# Fitting a nanobody to the helical face of Fumarase D

This site on Fumarase D, from Pseudomonadota, poses a problem of mixed chemistry. Its helices expose leucines and isoleucines right beside glutamates and an arginine, so a binder has to cover greasy surface while allowing for charges that are costly to take out of water. Every structure and every shift in binding described here comes from computation, and none has been checked by experiment.

Target sequence: MKFSEQEIKPVWDEVARLIGDSVMQLRHRGEVLSVETLARHLTQRLAESHDIERRILIGAAINMLKDGK

Starting nanobody: EVQLVESGGGLVQPGGSLRLSCAASRFSSPLYLLYWVRQAPGKGLEWVSEILVPVDTTKYPDSVKGRFTISRDNAKNTLYLQMNSLRPEDTAVYYCAAKGLVVVGGRIRFPDYRGQGTLVTVSS

Backbone model:
């Protein structure tokens, strides 16, 4: 994902919350924590979401996670 | 500003197929939701497909599921709608549309963009 410095912080805050939620869920289920398992969990959340803005943010989170940013 | 230009509309008989294209240009920020809506004569806008970038998950309403396929070519910034088994009720102006993600005044915004449309007529 490519944002200017001015744009990155609000998006980063939302992405961090989404990733943090996924970490907590994986830990509660005793699953291995990795980029791959986090991306899989976020993809499941994306499929379950009906809100367009939430789906866009989850998609951004998956992209940032896989791009190593 | 982002510009969306549709093409590929025309006259087709029931049961036929058409492929619509949408060329996107002049991006200042990423587009995250790409979709098609249509407006039949005298009706409101109806959503007919979407694709969520970058994971490329797709959704369709029951009215077109199994007949329409949305896809994109990221390298060409082009969105497609393959329409098969067309019916007279599919007659409409088809619009390419997108929803982006930007930050304005420290707040996340999801701007909407829409092209001018391409007419599809399904008739004997």
């Amino acid at each position: 994902m490519k944002f200017s410095e001015q744009e990155i912080k609000p998006v980063w805050d939302e992405v961090a919350r989404l990733i943090g939620d996924s970490v907590m869920q994986l830990r509660h289920r005793g699953e291995v924590l990795s980029v791959e398992t986090l991306a899989r969990h976020l993809t499941q959340r994306l499929a379950e979401s009906h809100d367009i803005e939430r789906r866009i943010l989850i998609g951004a989170a998956i992209n940032m996670l896989k791009d190593g940013k | 500003e982002v510009q969306l230009v549709e093409s590929g509309g025309g006259l087709v008989q029931p049961g036929g197929s058409l492929r619509l294209s949408c060329a996107a240009s002049r991006f200042s920020s990423p587009l995250y939701l790409l979709y098609w809506v249509r407006q039949a004569p005298g009706k409101g806008l109806e959503w007919v497909s979407e694709i969520l970038v970058p994971v490329d998950t797709t959704k369709y309403p029951d009215s077109v599921k199994g007949r329409f396929t949305i896809s994109r070519d990221n390298a060409k910034n082009t969105l497609y709608l393959q329409m098969n088994s067309l019916r007279p009720e599919d007659t409409a102006v088809y619009y390419c549309a997108a929803k982006g993600l930007v930050v304005v005044g420290g707040r996340i915004r999801f701007p909407d963009y829409r092209g001018q449309g391409t007419l599809v007529t399904v008739s004997s």

Numbering runs sequentially along each chain, without an antibody scheme. In the starting model, CDR1 lies against target I56 and its neighbours, CDR2 sits around target R55, and CDR3 reaches from target I56 across to P10. Each step edits the working design, meaning the best one so far.

## Step 1: L to R at position 33, F to W at position 110

The variant is predicted to bind far more weakly, and both edits are dropped. Binder L33 rests on target I52 and I56, and binder F110 on target E53, I56 and L57. The edited nanobody cannot be placed reliably. Burying a charge or crowding in a larger ring could each be responsible.

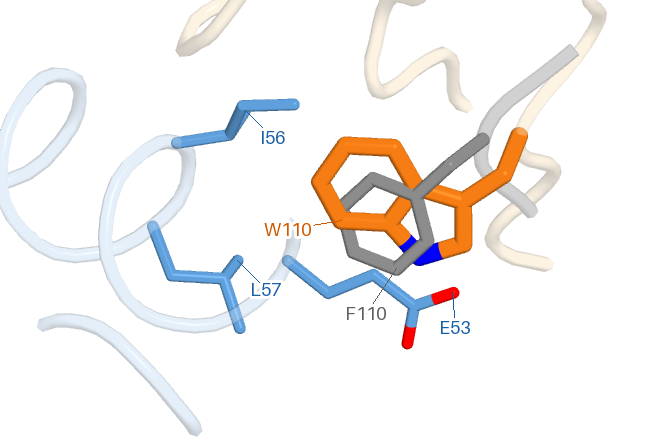
F to W at position 110, overlaid on the earlier pose near target E53, I56 and L57, with the old side chain gray, the new one orange and target residues blue. In every panel, a dashed line is a polar contact in that particular model; the description keeps to bonds found in a majority of the models.

## Step 2: L to V at position 101, V to K at position 103

Predicted binding is much weaker, so the working design stands. In CDR3, L101 touches target F3 and I56, while V103 touches target E7 and P10. No trustworthy pose emerges for the variant. Valine may be too short, or lysine may suit the patch poorly despite the nearby glutamate.

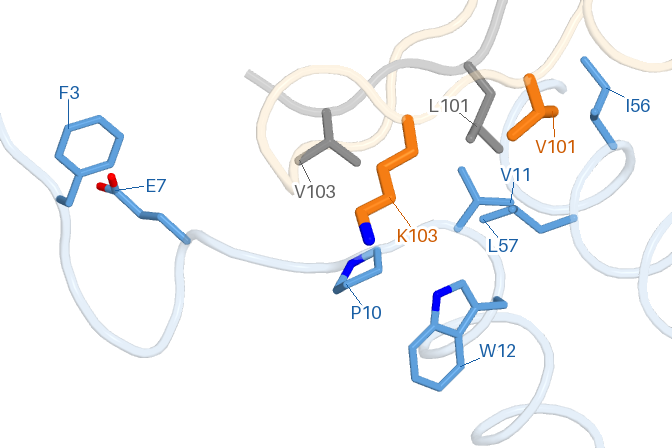
L to V at position 101 and V to K at position 103, with target F3, E7, P10 and I56.

## Step 3: V to H at position 103, G to L at position 106

This pair is predicted to bind far more weakly and is discarded. Binder V103 lies on target E7 and P10, and binder G106 only grazes that proline. The new contacts are uncertain, but both edits add bulk, and losing glycine may also restrict the loop's shape.

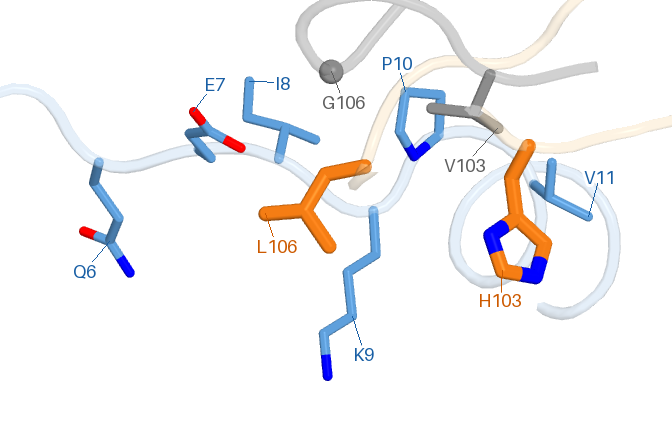
V to H at position 103 and G to L at position 106, with target Q6 through V11.

## Step 4: K to R at position 99, G to N at position 105

Predicted binding is essentially unchanged, and neither edit is kept. Binder K99 lies against target I52 and I56. Arginine keeps the I56 contact, gives up I52 and forms a salt bridge with target E53, possibly an even trade. Binder position 105 makes no lasting contact either way.

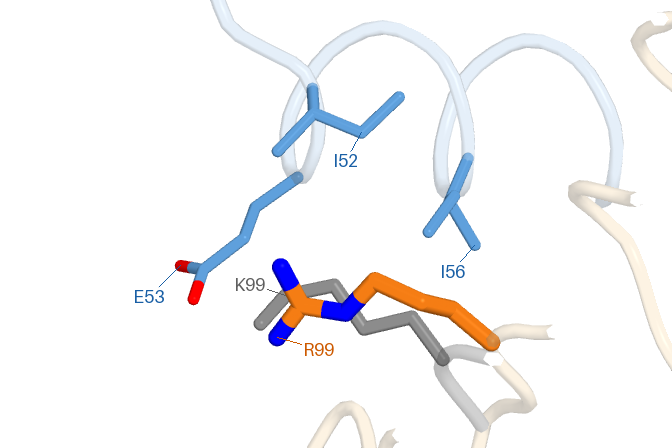
K to R at position 99, with target I52, E53 and I56.

## Step 5: Y to W at position 32, L to I at position 101

The variant is predicted to bind about as tightly as the working design, which stays. Binder Y32 touches target M1, I56 and A60, whereas tryptophan finds no steady partner. Isoleucine at 101 holds target I56 but loses F3. Elsewhere, binder L31 gains target A60 and binder L52 loses target R55. The tie suggests that the tyrosine's contacts are dispensable.

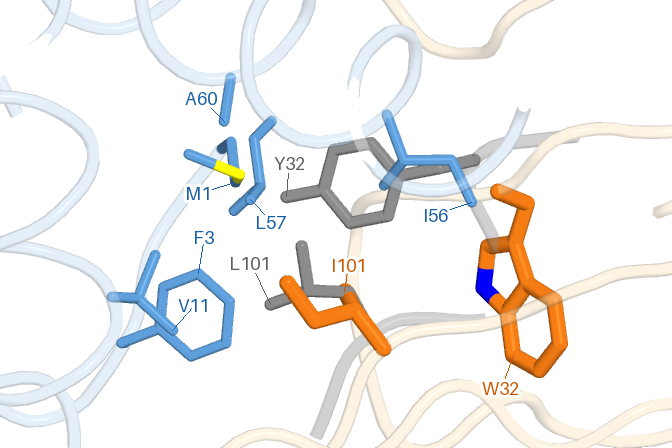
Y to W at position 32 and L to I at position 101, with target M1, F3, I56 and A60.

## Step 6: V to R at position 103, I to E at position 108

These edits are predicted to weaken binding and are set aside. Binder V103 covers target E7 and P10, and binder I108 covers target P10, V11 and E14. With no dependable pose, the cause is an inference: charges replace nonpolar contacts, and the new glutamate could repel target E14.

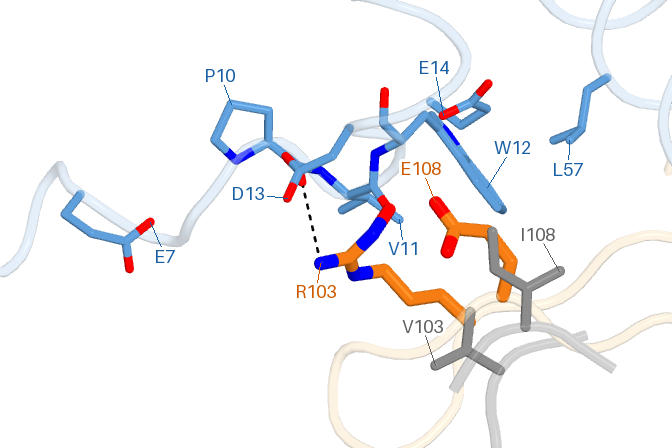
V to R at position 103 and I to E at position 108, with target E7, P10, V11 and E14.

## Step 7: Y to I at position 32, F to K at position 110

The nanobody is predicted to bind much more weakly, so both aromatics stay. Binder Y32 reaches target M1, I56 and A60, and binder F110 spans target E53, I56 and L57. The variant's placement is unresolved. Lysine could in principle pair with target E53, but it probably replaces the ring's nonpolar surface poorly.

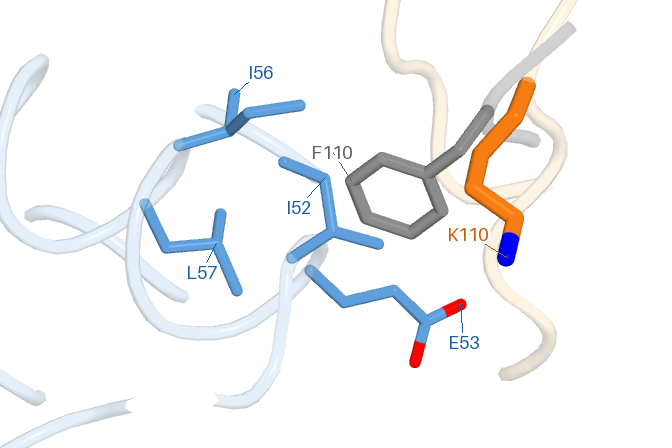
F to K at position 110, with target I52, E53, I56 and L57.

## Step 8: P to D at position 30

This variant is predicted to bind more tightly and becomes the working design. Neither residue at this CDR1 position contacts the target steadily. Nearby, binder L31 gains target A60, while binder Y32 leaves target I56 and A60. These contacts do not explain the gain, though removing proline may let the loop settle differently.

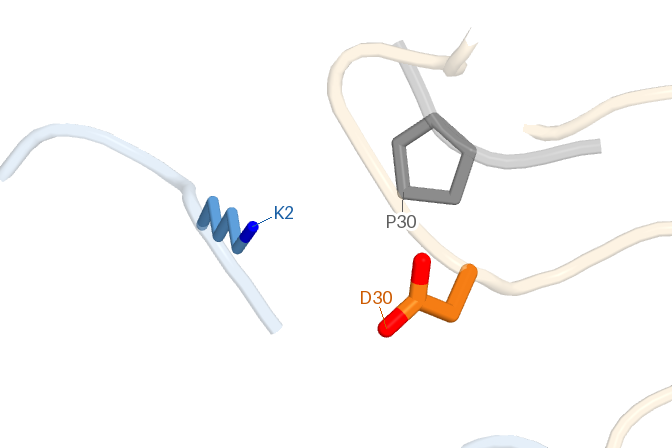
P to D at position 30, with target K2.

## Step 9: V to I at position 55, T to W at position 57

Tighter binding is predicted, and both CDR2 edits carry forward. Isoleucine keeps valine's contact with target I62 and adds N63. Threonine only brushes target L46, but tryptophan lies across L46, A47 and R55. Its broad ring suits both aliphatic side chains and arginine's flat end, although the two edits' contributions cannot be separated.

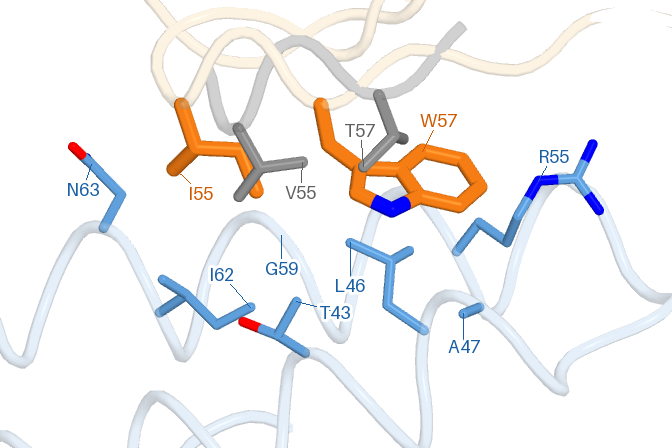
V to I at position 55 and T to W at position 57, with target L46, A47, R55, I62 and N63.

## Step 10: L to G at position 101, V to R at position 102

Predicted binding weakens sharply, and the pair is dropped. Glycine loses the leucine's contact with target I56, and binder F110 slips off target L57. Arginine merely skims target F3, from a position where valine has no steady contact. A gap in the hydrophobic packing is a plausible cause.

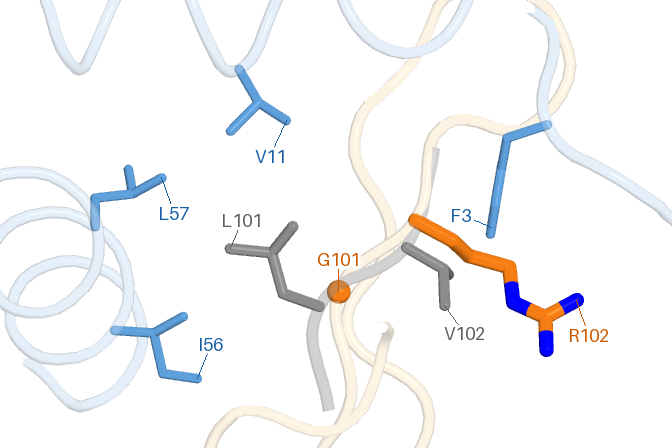
L to G at position 101 and V to R at position 102, with target F3, V11, I56 and L57.

## Step 11: L to V at position 52, F to L at position 110

The variant is predicted to bind more weakly and is not kept. Binder L52 sits against target L46, R55 and I56, while valine hardly reaches R55, I56 and G59. Leucine at 110 retains target E53 but loses I56 and L57. Binder I55 gains target G59, and binder K99 loses target I56. Both smaller side chains seem to underfill their spaces.

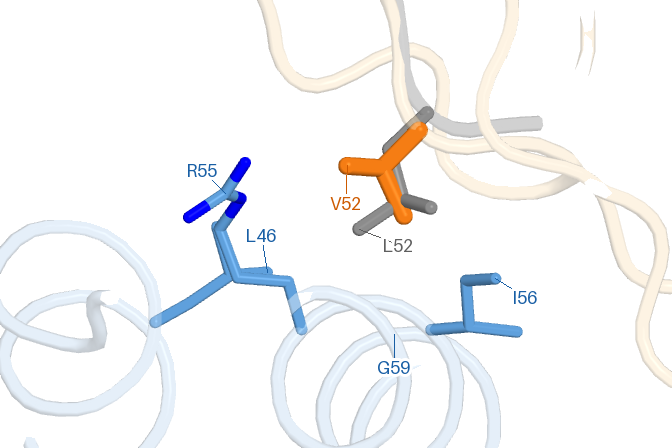
L to V at position 52, with target L46, R55, I56 and G59.

## Step 12: S to F at position 28, I to W at position 108

Weaker binding is predicted, so the working design holds. Binder position 28 has no steady contact before or after. Binder I108 here touches target P10 and V11, and tryptophan adds E14 and L57. The contacts do not account for the loss: touching more residues need not mean fitting better.

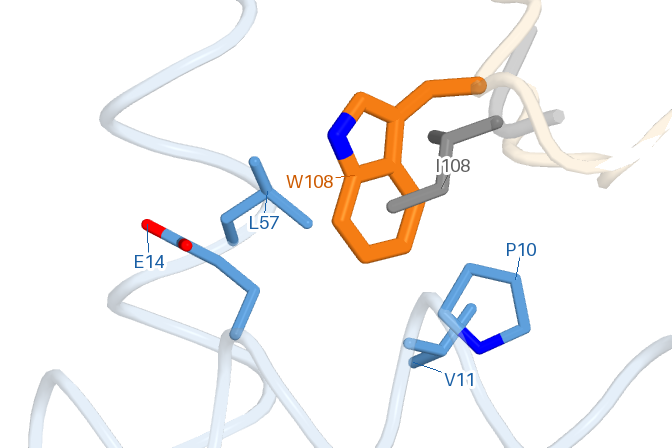
I to W at position 108, with target P10, V11, E14 and L57.

## Step 13: K to F at position 99, L to W at position 101

This combination is predicted to bind far more weakly and is rejected. Phenylalanine meets target I52 and I56 just as lysine does. Tryptophan, however, abandons the leucine's contact with target I56 for V11. That hints at excess bulk at 101, without isolating it.

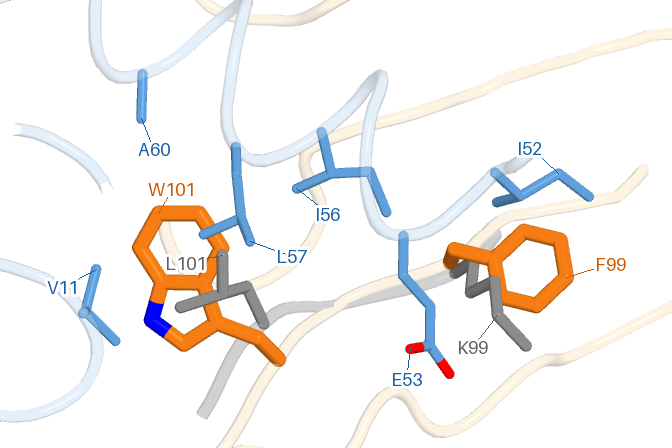
K to F at position 99 and L to W at position 101, with target V11, I52 and I56.

## Step 14: L to W at position 31, K to Y at position 99

The variant is predicted to bind more tightly, and both edits join the working design. Binder L31 has no steady contact at this stage. Tryptophan nestles among target F3, I8, V11, A60, N63 and M64 and hydrogen bonds to N63, a good match for a greasy ring with one polar NH. Tyrosine at 99 keeps target I52 but loses I56. The tryptophan looks like the larger change, but neither edit is tested alone.

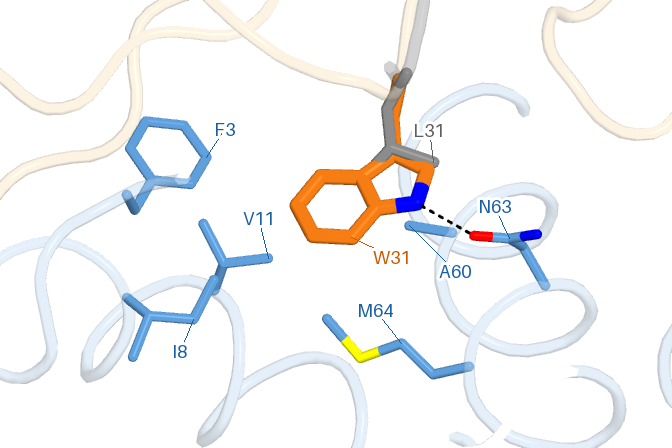
L to W at position 31, with target F3, I8, V11, A60, N63 and M64.

## Step 15: I to V at position 108, F to P at position 110

Much weaker binding is predicted, and neither edit survives. Binder I108 covers target P10, V11 and E14, and binder F110 covers target E53, I56 and L57. The variant has no reliable bound arrangement. Both edits remove nonpolar surface, and proline may also distort CDR3.

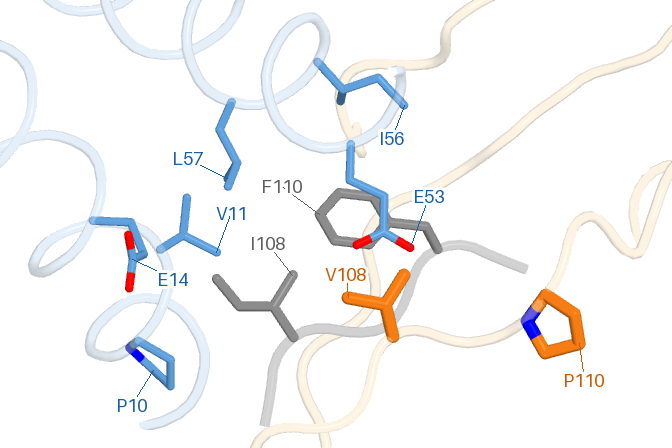
I to V at position 108 and F to P at position 110, overlaid on the earlier pose with target P10, V11, E14, E53, I56 and L57.

## Step 16: E to M at position 50

With this single edit, the nanobody is predicted to bind far more weakly, so glutamate stays. Binder E50 forms a salt bridge with target R55, which neutral methionine cannot do. The new pose is uncertain, but losing the acid may also leave repulsion between binder K59 and target R55 uncompensated.

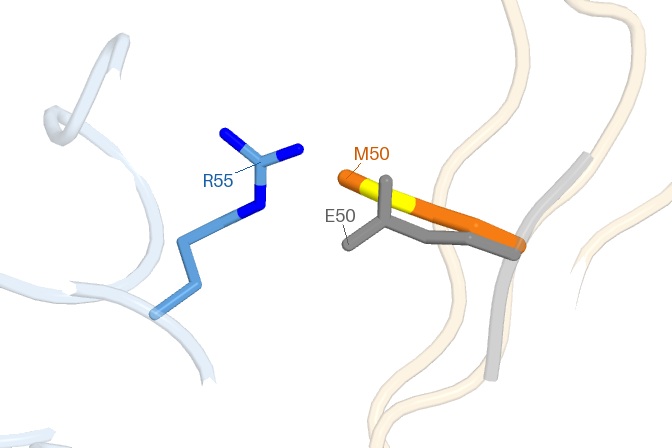
E to M at position 50, overlaid on the earlier pose with target R55.

## Step 17: G to N at position 100

The edit is predicted to weaken binding and is dropped. Glycine lightly touches target I56, while asparagine has no steady contact. Binder L101 trades target F3 for L57, and binder L52 gains target G59. Glycine may permit a backbone shape that positions its neighbour better.

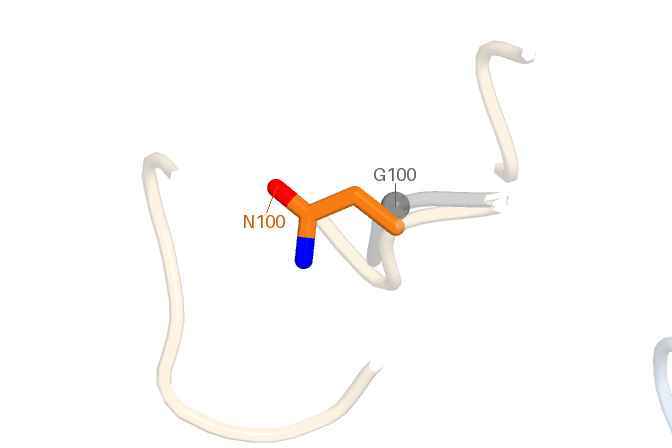
G to N at position 100, with no target residue close enough to draw.

## The resulting design

The best design comes from step 14 and is predicted to bind far more tightly than the start. It carries P to D at position 30, L to W at position 31, V to I at position 55, T to W at position 57 and K to Y at position 99.

Final sequence: EVQLVESGGGLVQPGGSLRLSCAASRFSSDWYLLYWVRQAPGKGLEWVSEILVPIDWTKYPDSVKGRFTISRDNAKNTLYLQMNSLRPEDTAVYYCAAYGLVVVGGRIRFPDYRGQGTLVTVSS

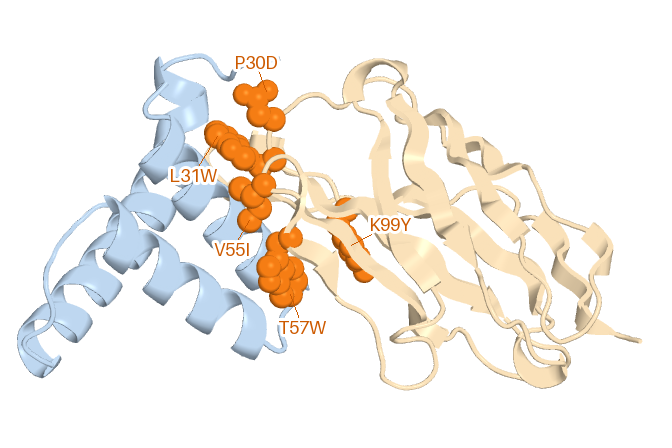
The final complex, with the target pale blue, the binder pale orange and side chains that differ from the start as orange spheres.

## What this target wants from a binder

The predictions favor broad hydrophobic coverage centred on target I56, which binder L33, L52, L101 and F110 surround. Position 101 appears to suit a medium aliphatic side chain, and 110 a phenyl ring. Around that core, the favored design puts W31 in the patch between target F3 and M64, W57 over target L46 and R55, I55 on target I62, and Y99 on target I52. Compact, nonpolar V103 and I108 cover target P10. Most of these preferences are inferred from paired edits.

Single edits support an acid at binder position 50 facing target R55, glycine at 100, and aspartate over proline at 30. The predictions argue against putting charges at the nonpolar contacts, shrinking the core side chains, or adding bulk at binder positions 101, 103 and 108.